Engineer: How does a binder grip a site where tryptophans and other greasy side chains lie among positive charges and polar loops? The target is an alpha-fimbriae chaperone protein from Gammaproteobacteria, and the binder is a nanobody, numbered sequentially along its chain.

Target: MWFHSSIDPRRGTLKNNGTLRVPLREIGICDADSSCKWIKEDATIYPDTERKLKTLTKTQGQKYKFRYFNWVNKTAEEADLPVVQ

Starting nanobody: QVQLVESGGGLVQAGDSLRLSCAASGRISGNFLFAWFRQAPGKEREFVAAIHWRRGSTYYADSVRGRFTISKDNAKNTVNLRMNSLKSEDTAIYYCAAIDLDLDFDDDDEDPYRYWGQGTQVTVSS

In silico complex, binder last:
């Protein structure tokens, strides 16, 4: 998978599990109703690396999403951000 | 240091198939990503499909998924685009592009592809 990431809310970190760089834009902290608070996190996350989230050291939410620039097809994308187990 | 040359464009009728080729000259590393873009008159250039050179993994625009197939030939250093079930909406100049993923580039770079071919015209008449 080219663009695939996960969040560890206990550590406040995001990991790129994909094979391509992820130009991260925002992290969404979402409740059960899929209502999200969006927090700016403007950074590029390289494959197999983690990044400590600058604006949040710990996150609390029911679900997480992220917004990133898909430079392969030149589109802004929004996707689910699974929690690391 | 890499040159890309497209070929295989032409005039066809709706429903026809066409095969485009992109010949790469120069040194191609395994961490290259190749893509096809197209530009119709009066429109912005749009993404069509991409392939990772070493992994062979592919990615398609929604408008062409299931009709177009991107592939590679390691021996010939070519990337191919087989276009089936062509529609008039597929009329465009098709460009081959590439990036070496080992290069560092700016987070704000909205067009990271460093190598581009001259384009080949595909015209689909109804």
């Amino acid at each position: 998978m080219w663009f695939h990431s996960s969040i560890d809310p206990r550590r406040g970190t995001l990991k790129n599990n994909g094979t391509l760089r992820v130009p991260l834009r925002e992290i969404g902290i979402c409740d059960a109703d899929s209502s999200c608070k969006w927090i700016k996190e403007d950074a590029t996350i390289y494959p197999d690396t983690e990044r400590k989230l600058k604006t949040l050291t710990k996150t609390q939410g029911q679900k997480y999403k992220f917004r990133y620039f898909n430079w392969v097809n030149k589109t802004a994308e929004e996707a689910d951000l699974p929690v690391v187990q | 240091q890499v040159q890309l040359v497209e070929s295989g464009g032409g005039l066809v009728q709706a429903g026809d198939s066409l095969r485009l080729s992109c010949a790469a000259s120069g040194r191609i590393s395994g961490n290259f990503l190749f893509a096809w873009f197209r530009q119709a008159p009066g429109k912005e250039r749009e993404f069509v499909a991409a392939i990772h050179w070493r992994r062979g993994s592919t990615y398609y625009a929604d408008s062409v998924r299931g009709r177009f197939t991107i592939s590679k030939d390691n021996a010939k250093n070519t990337v191919n685009l087989r276009m089936n079930s062509l529609k008039s909406e597929d009329t465009a100049i098709y460009y081959c592009a590439a990036i070496d993923l080992d290069l560092d580039f700016d987070d704000d770079d909205e067009d990271p592809y460093r190598y581009w071919g001259q384009g080949t015209q595909v015209t689909v008449s109804s």

Analyst: The nanobody's CDR2 loop lies against target W2, while CDR3 reaches target R21, W71, V72 and K74. All structures and outcomes here are model predictions, untested by experiment.

Engineer: Round 1 changes the binder by H52Q+D104E+D107N. H52 grazes target W2, D104 grazes target R21 and Y46, and D107 rests on target T44.

Analyst: It comes out ahead in the prediction and becomes the reference, the design that later changes build on. Q52 packs against target W2 and L20 and hydrogen-bonds to T19. E104 bonds to target Y46, and N107 to target T44 and, through its backbone, R25. These hydrogen bonds probably help together.

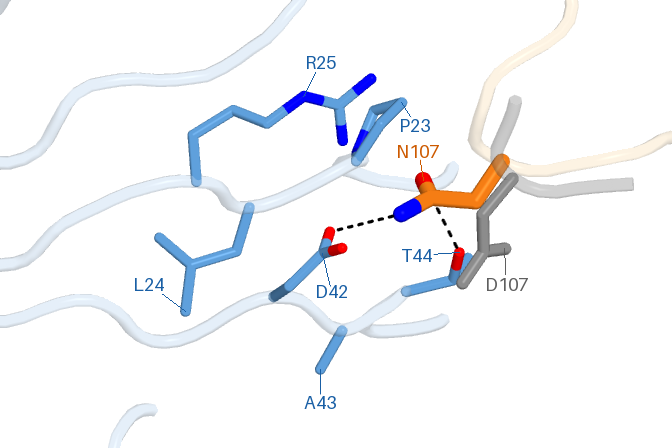
D107N near target R25 and T44, with the old side chain gray, the new one orange and target residues blue. Throughout, dashed lines are the polar contacts of just the one model drawn; the text counts only contacts that most of the models share.

Engineer: Round 2 is L33M+A50G+R55I. L33 touches target W2, L20 and W71, A50 target W2, and R55 target T19.

Analyst: This is expected to be a weaker binder. M33 trades target L20 for V72, G50 hardly reaches target W2, and I55 keeps target T19. Looser packing may be the cost.

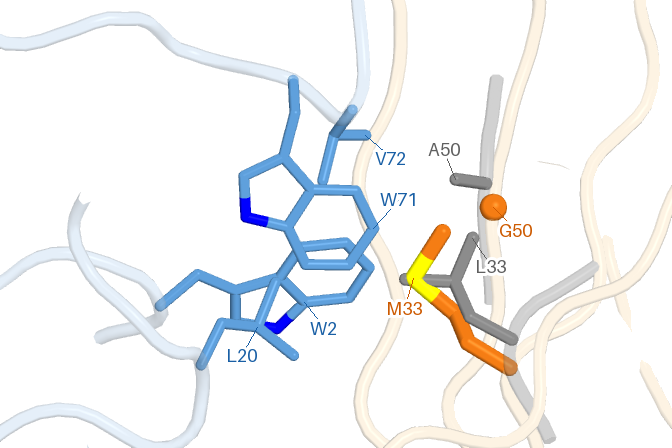
L33M+A50G among target W2, L20, W71 and V72.

Engineer: What about L103D+N107D+Y113K? L103's backbone bonds to target R21, N107 to target R25 and T44, and Y113 to target V72's backbone while touching V72 and K74.

Analyst: It falls behind in the prediction. D103 keeps its backbone bond, but D107 and K113 find no steady partners and the binder shifts, plausibly because their bonds are gone.

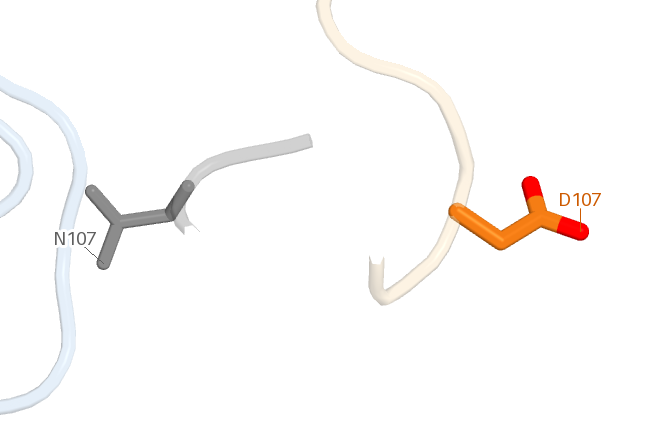
N107D, with the old binder laid onto the new pose.

Engineer: Round 4 is S57T+N107Y+D108T. S57 bonds to target W2, N107 to target R25 and T44, and D108 salt-bridges target R25 near the like-charged D42.

Analyst: A far weaker binder is expected. No reliable pose emerges, so blaming the loss of two partners for target R25 is only a guess.

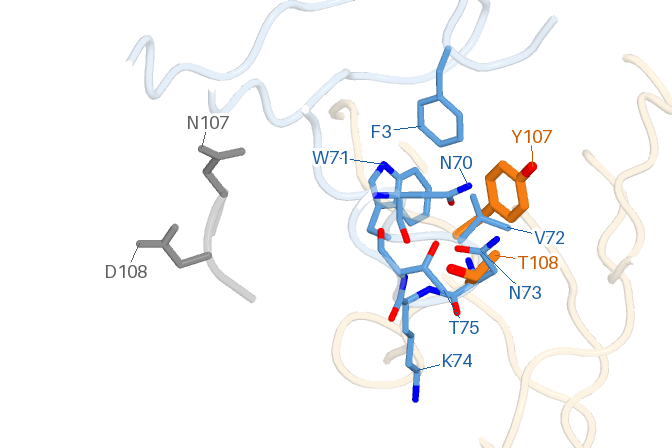
N107Y+D108T laid onto the earlier pose, with target W71, V72 and K74.

Engineer: And S57Y+L101R+P112K? S57 bonds to target W2, L101 lies on target L20 and W71, and P112 also meets W71.

Analyst: That comes out far behind in the prediction, with no dependable placement. Two positive charges may suit this greasy patch poorly, especially near target R21.

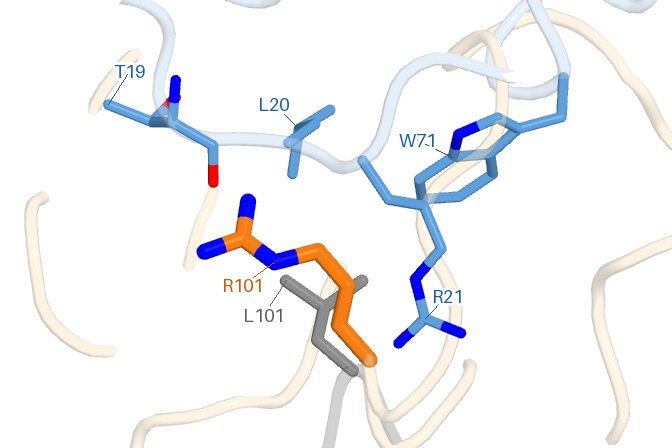
L101R laid onto the earlier pose, with target L20, R21 and W71.

Engineer: Round 6 is R55L+Y59N+D111N. R55 touches target T19, Y59 covers target W2 and V72 and bonds to N70 and N73, and D111 salt-bridges target K74.

Analyst: It is expected to be a stronger binder and becomes the reference. L55 keeps target T19, N59 retains only target W2, and both N111 and the backbone of E110 hydrogen-bond to target K74. With several contacts lost, the gain has no clear explanation.

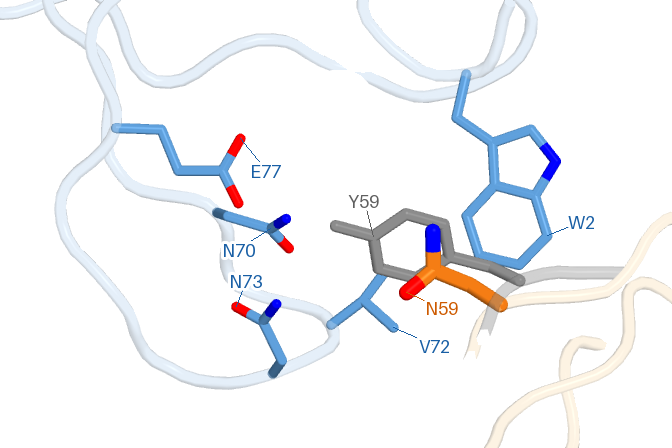
Y59N beside target W2, N70, V72 and N73.

Engineer: How does F105W+N111S+Y113R fare? F105 leans on target R21, N111 bonds to target K74, and Y113 holds target V72.

Analyst: The prediction puts it behind. W105 spreads over target R21, P23, T44 and W71, and S111 meets W71 too, but R113 has no steady contact and the pose moves. Losing the tyrosine may outweigh the added packing.

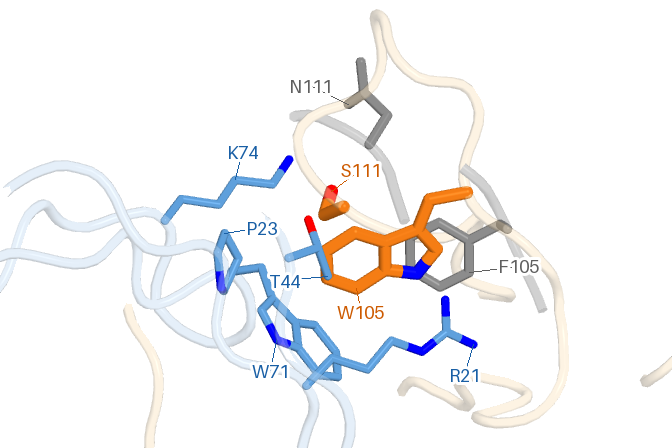
F105W+N111S with target R21, P23, T44, W71 and K74.

Engineer: Round 8 is A50F+I51F+D109L. A50 sits against target W2, which I51 only brushes, and D109 lies on target P23 and F69.

Analyst: This should be a far weaker binder, by the prediction. Its placement is uncertain, though two added rings might crowd the area around target W2.

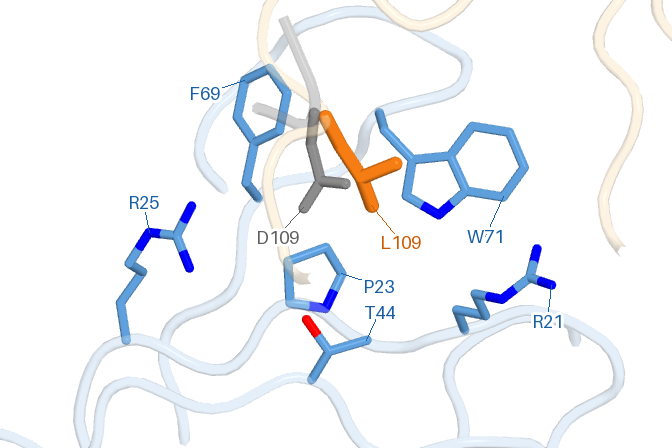
D109L with target R21, P23, R25 and F69.

Engineer: Next is A50S+D109R+P112S. The old residues touch target W2, target P23 and F69, and target W71, respectively.

Analyst: It lands far behind in the prediction, without a trustworthy pose. Arginine could be repelled by the target's arginines, and removing proline could loosen CDR3.

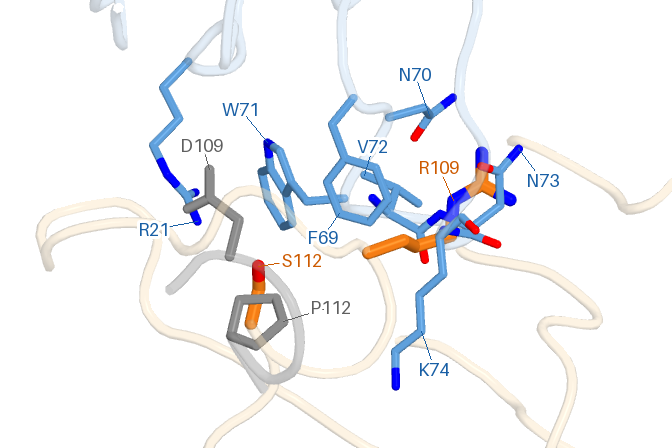
D109R+P112S laid onto the earlier pose, with target R21, F69 and W71.

Engineer: Round 10 is E104Q+P112L+Y113K. E104 now only skims target Y46, P112 meets target W71, and Y113 bonds to target V72.

Analyst: It is expected to be a much weaker binder. Q104 and L112 keep those contacts, but K113 loses its hold, and binder Q52 and S57 stop packing against target W2. The tyrosine may help seat the wider interface.

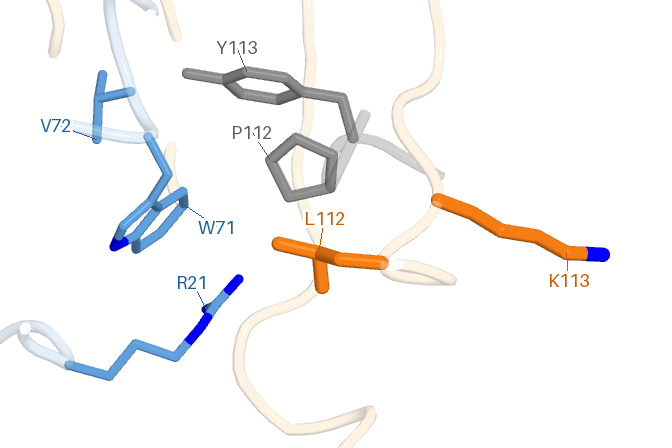
P112L+Y113K near target R21, W71 and V72.

Engineer: What of F105L+E110Q+Y113V? F105 touches target R21, E110's backbone bonds to target K74, and Y113 to target V72.

Analyst: The prediction leaves it far behind, with no settled pose. Valine cannot supply tyrosine's reach or hydroxyl, which is one possible cause.

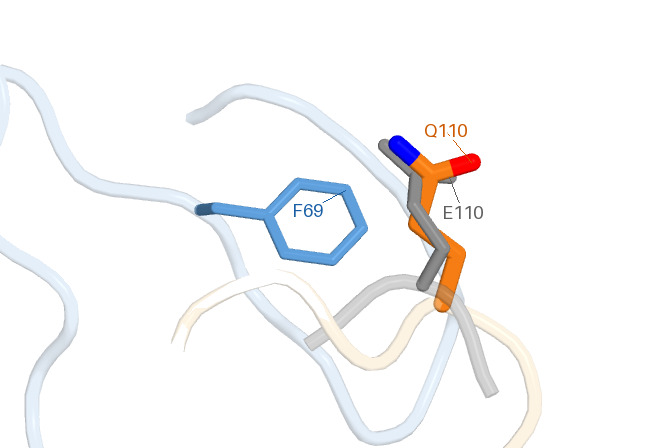
E110Q with target F69.

Engineer: Round 12 is L33I+E104D+F105M. L33 contacts target W2 and L20, E104 skims target Y46, and F105 rests on target R21.

Analyst: It comes out about level in the prediction, so the reference stays. I33 exchanges target W2 for V72, D104 salt-bridges target R21, and M105 has no lasting contact. Gains and losses may cancel.

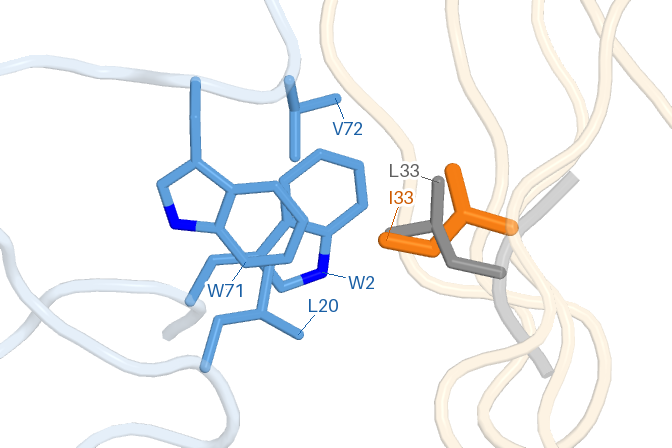
L33I among target W2, L20, W71 and V72.

Engineer: And L33V+I99F+Y113L? L33 touches target W2 and L20, I99 target W71, and Y113 target V72.

Analyst: A much weaker binder is predicted, and its pose is unresolved. Crowding at target W71 or the missing tyrosine bond could contribute.

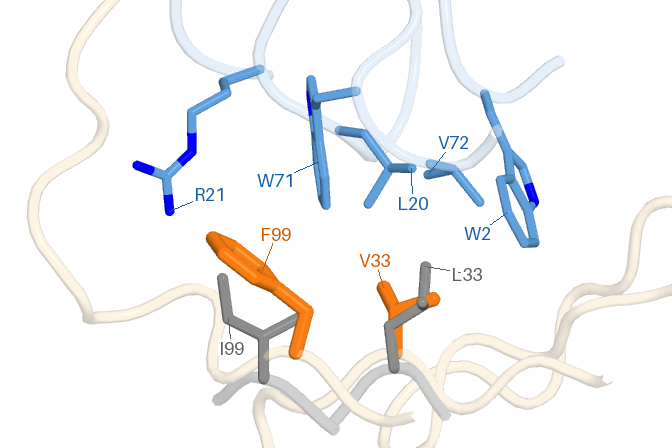
L33V+I99F with target W2, L20 and W71.

Engineer: Round 14 is L55V+P112T+Y113A, replacing residues that touch target T19, W71 and V72, respectively.

Analyst: It ends up far behind in the prediction. None of the new residues holds a steady contact, and the binder shifts. Valine and alanine may be too short, and threonine may alter the loop's shape.

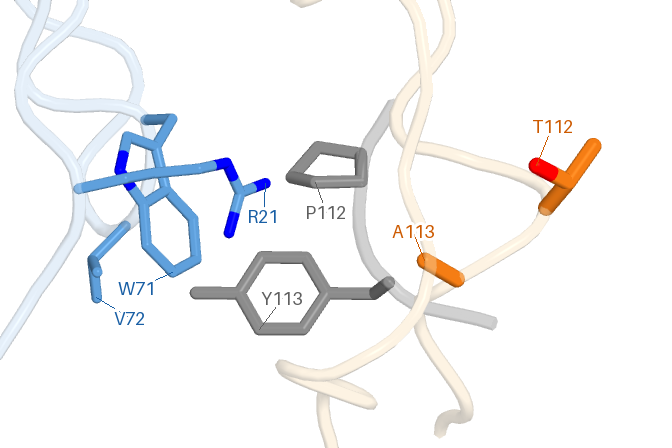
P112T+Y113A near target R21, W71 and V72.

Engineer: How about Q52Y+I99L+D109V? Q52 engages target W2, T19 and L20, I99 target W71, and D109 target P23 and F69.

Analyst: This is expected to be a far weaker binder. No convincing pose forms, so the cause is unclear, though losing glutamine's hydrogen bond or an acid near the target's arginines could matter.

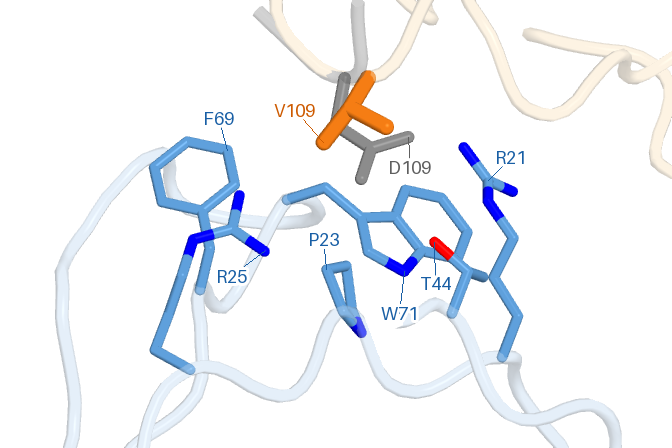
D109V with target R21, P23, R25 and F69.

Engineer: Round 16 is S57G+I99N+L103Y. S57 bonds to and lies against target W2, I99 touches target W71, and L103 now has no steady partner.

Analyst: It comes out ahead in the prediction and is the new reference. G57 just brushes target W2, N99 keeps target W71, and Y103 stays unengaged. Binder Q52 gains a hydrogen bond to target W2, and binder L33 reaches target V72. The loops may settle better, but the changed residues' own contacts don't explain the gain.

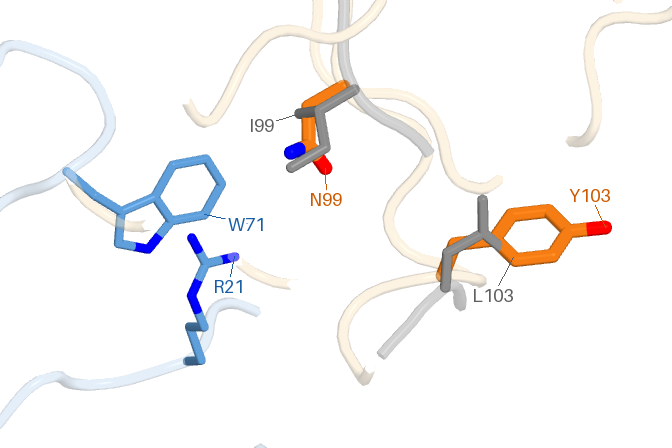
I99N+L103Y with target R21 and W71.

Engineer: Round 17 is N59Y+D106E+N107D. N59 touches target W2 and bonds to N73, D106 has no steady contact, and N107 now bonds to target R21 and Y46.

Analyst: A weaker binder is expected. Y59 keeps both partners and E106 stays unengaged, while D107 salt-bridges target R21 but loses Y46. The neutral amide may fit this hydrogen-bond network better.

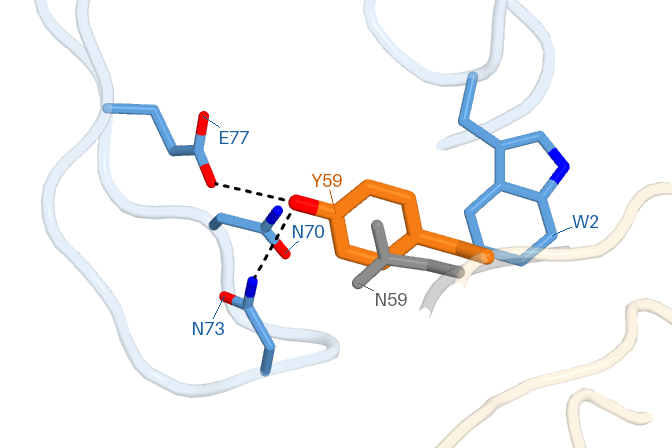
N59Y beside target W2, N70, N73 and E77.

Engineer: Which design is best overall?

Analyst: The round 16 reference, carrying H52Q+R55L+S57G+Y59N+I99N+L103Y+D104E+D107N+D111N. It comes out far ahead of the start in the prediction, with moderate confidence in its interface.

Final nanobody: QVQLVESGGGLVQAGDSLRLSCAASGRISGNFLFAWFRQAPGKEREFVAAIQWRLGGTNYADSVRGRFTISKDNAKNTVNLRMNSLKSEDTAIYYCAANDLDYEFDNDDENPYRYWGQGTQVTVSS

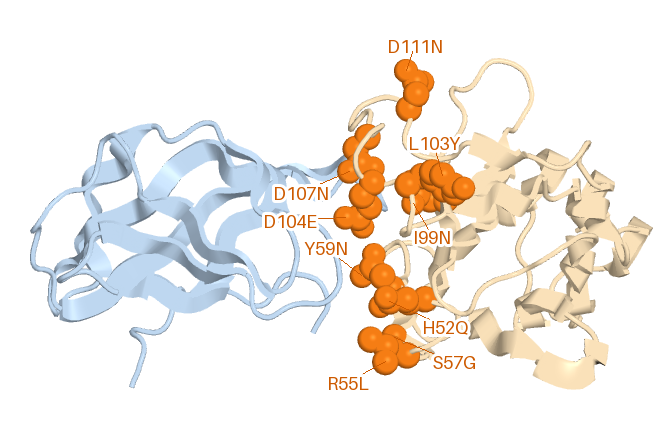
The final complex, with the target pale blue, the binder pale orange and side chains that differ from the start as orange spheres.

Engineer: So what does this target want from a binder?

Analyst: Changes always come in groups here, so each preference is an inference. The predictions favor nonpolar cover for target W2, L20, W71 and V72, supplied by binder L33, F47, a small A50, L101 and P112, with Y113 also bonding to target V72's backbone. Around that core they favor neutral amides: Q52 for target W2 and T19, N59 for target N73, and N107 for target R21 and Y46. Binder D109 is favored as an acid, pairing with target R21 beside P23 and F69.

The predictions argue against replacing binder Y113, P112, D109 or A50, since every variant that does so falls behind. Positive charge on the greasy patch also looks unfavorable, and neither a larger ring nor an extra salt bridge guarantees a predicted gain.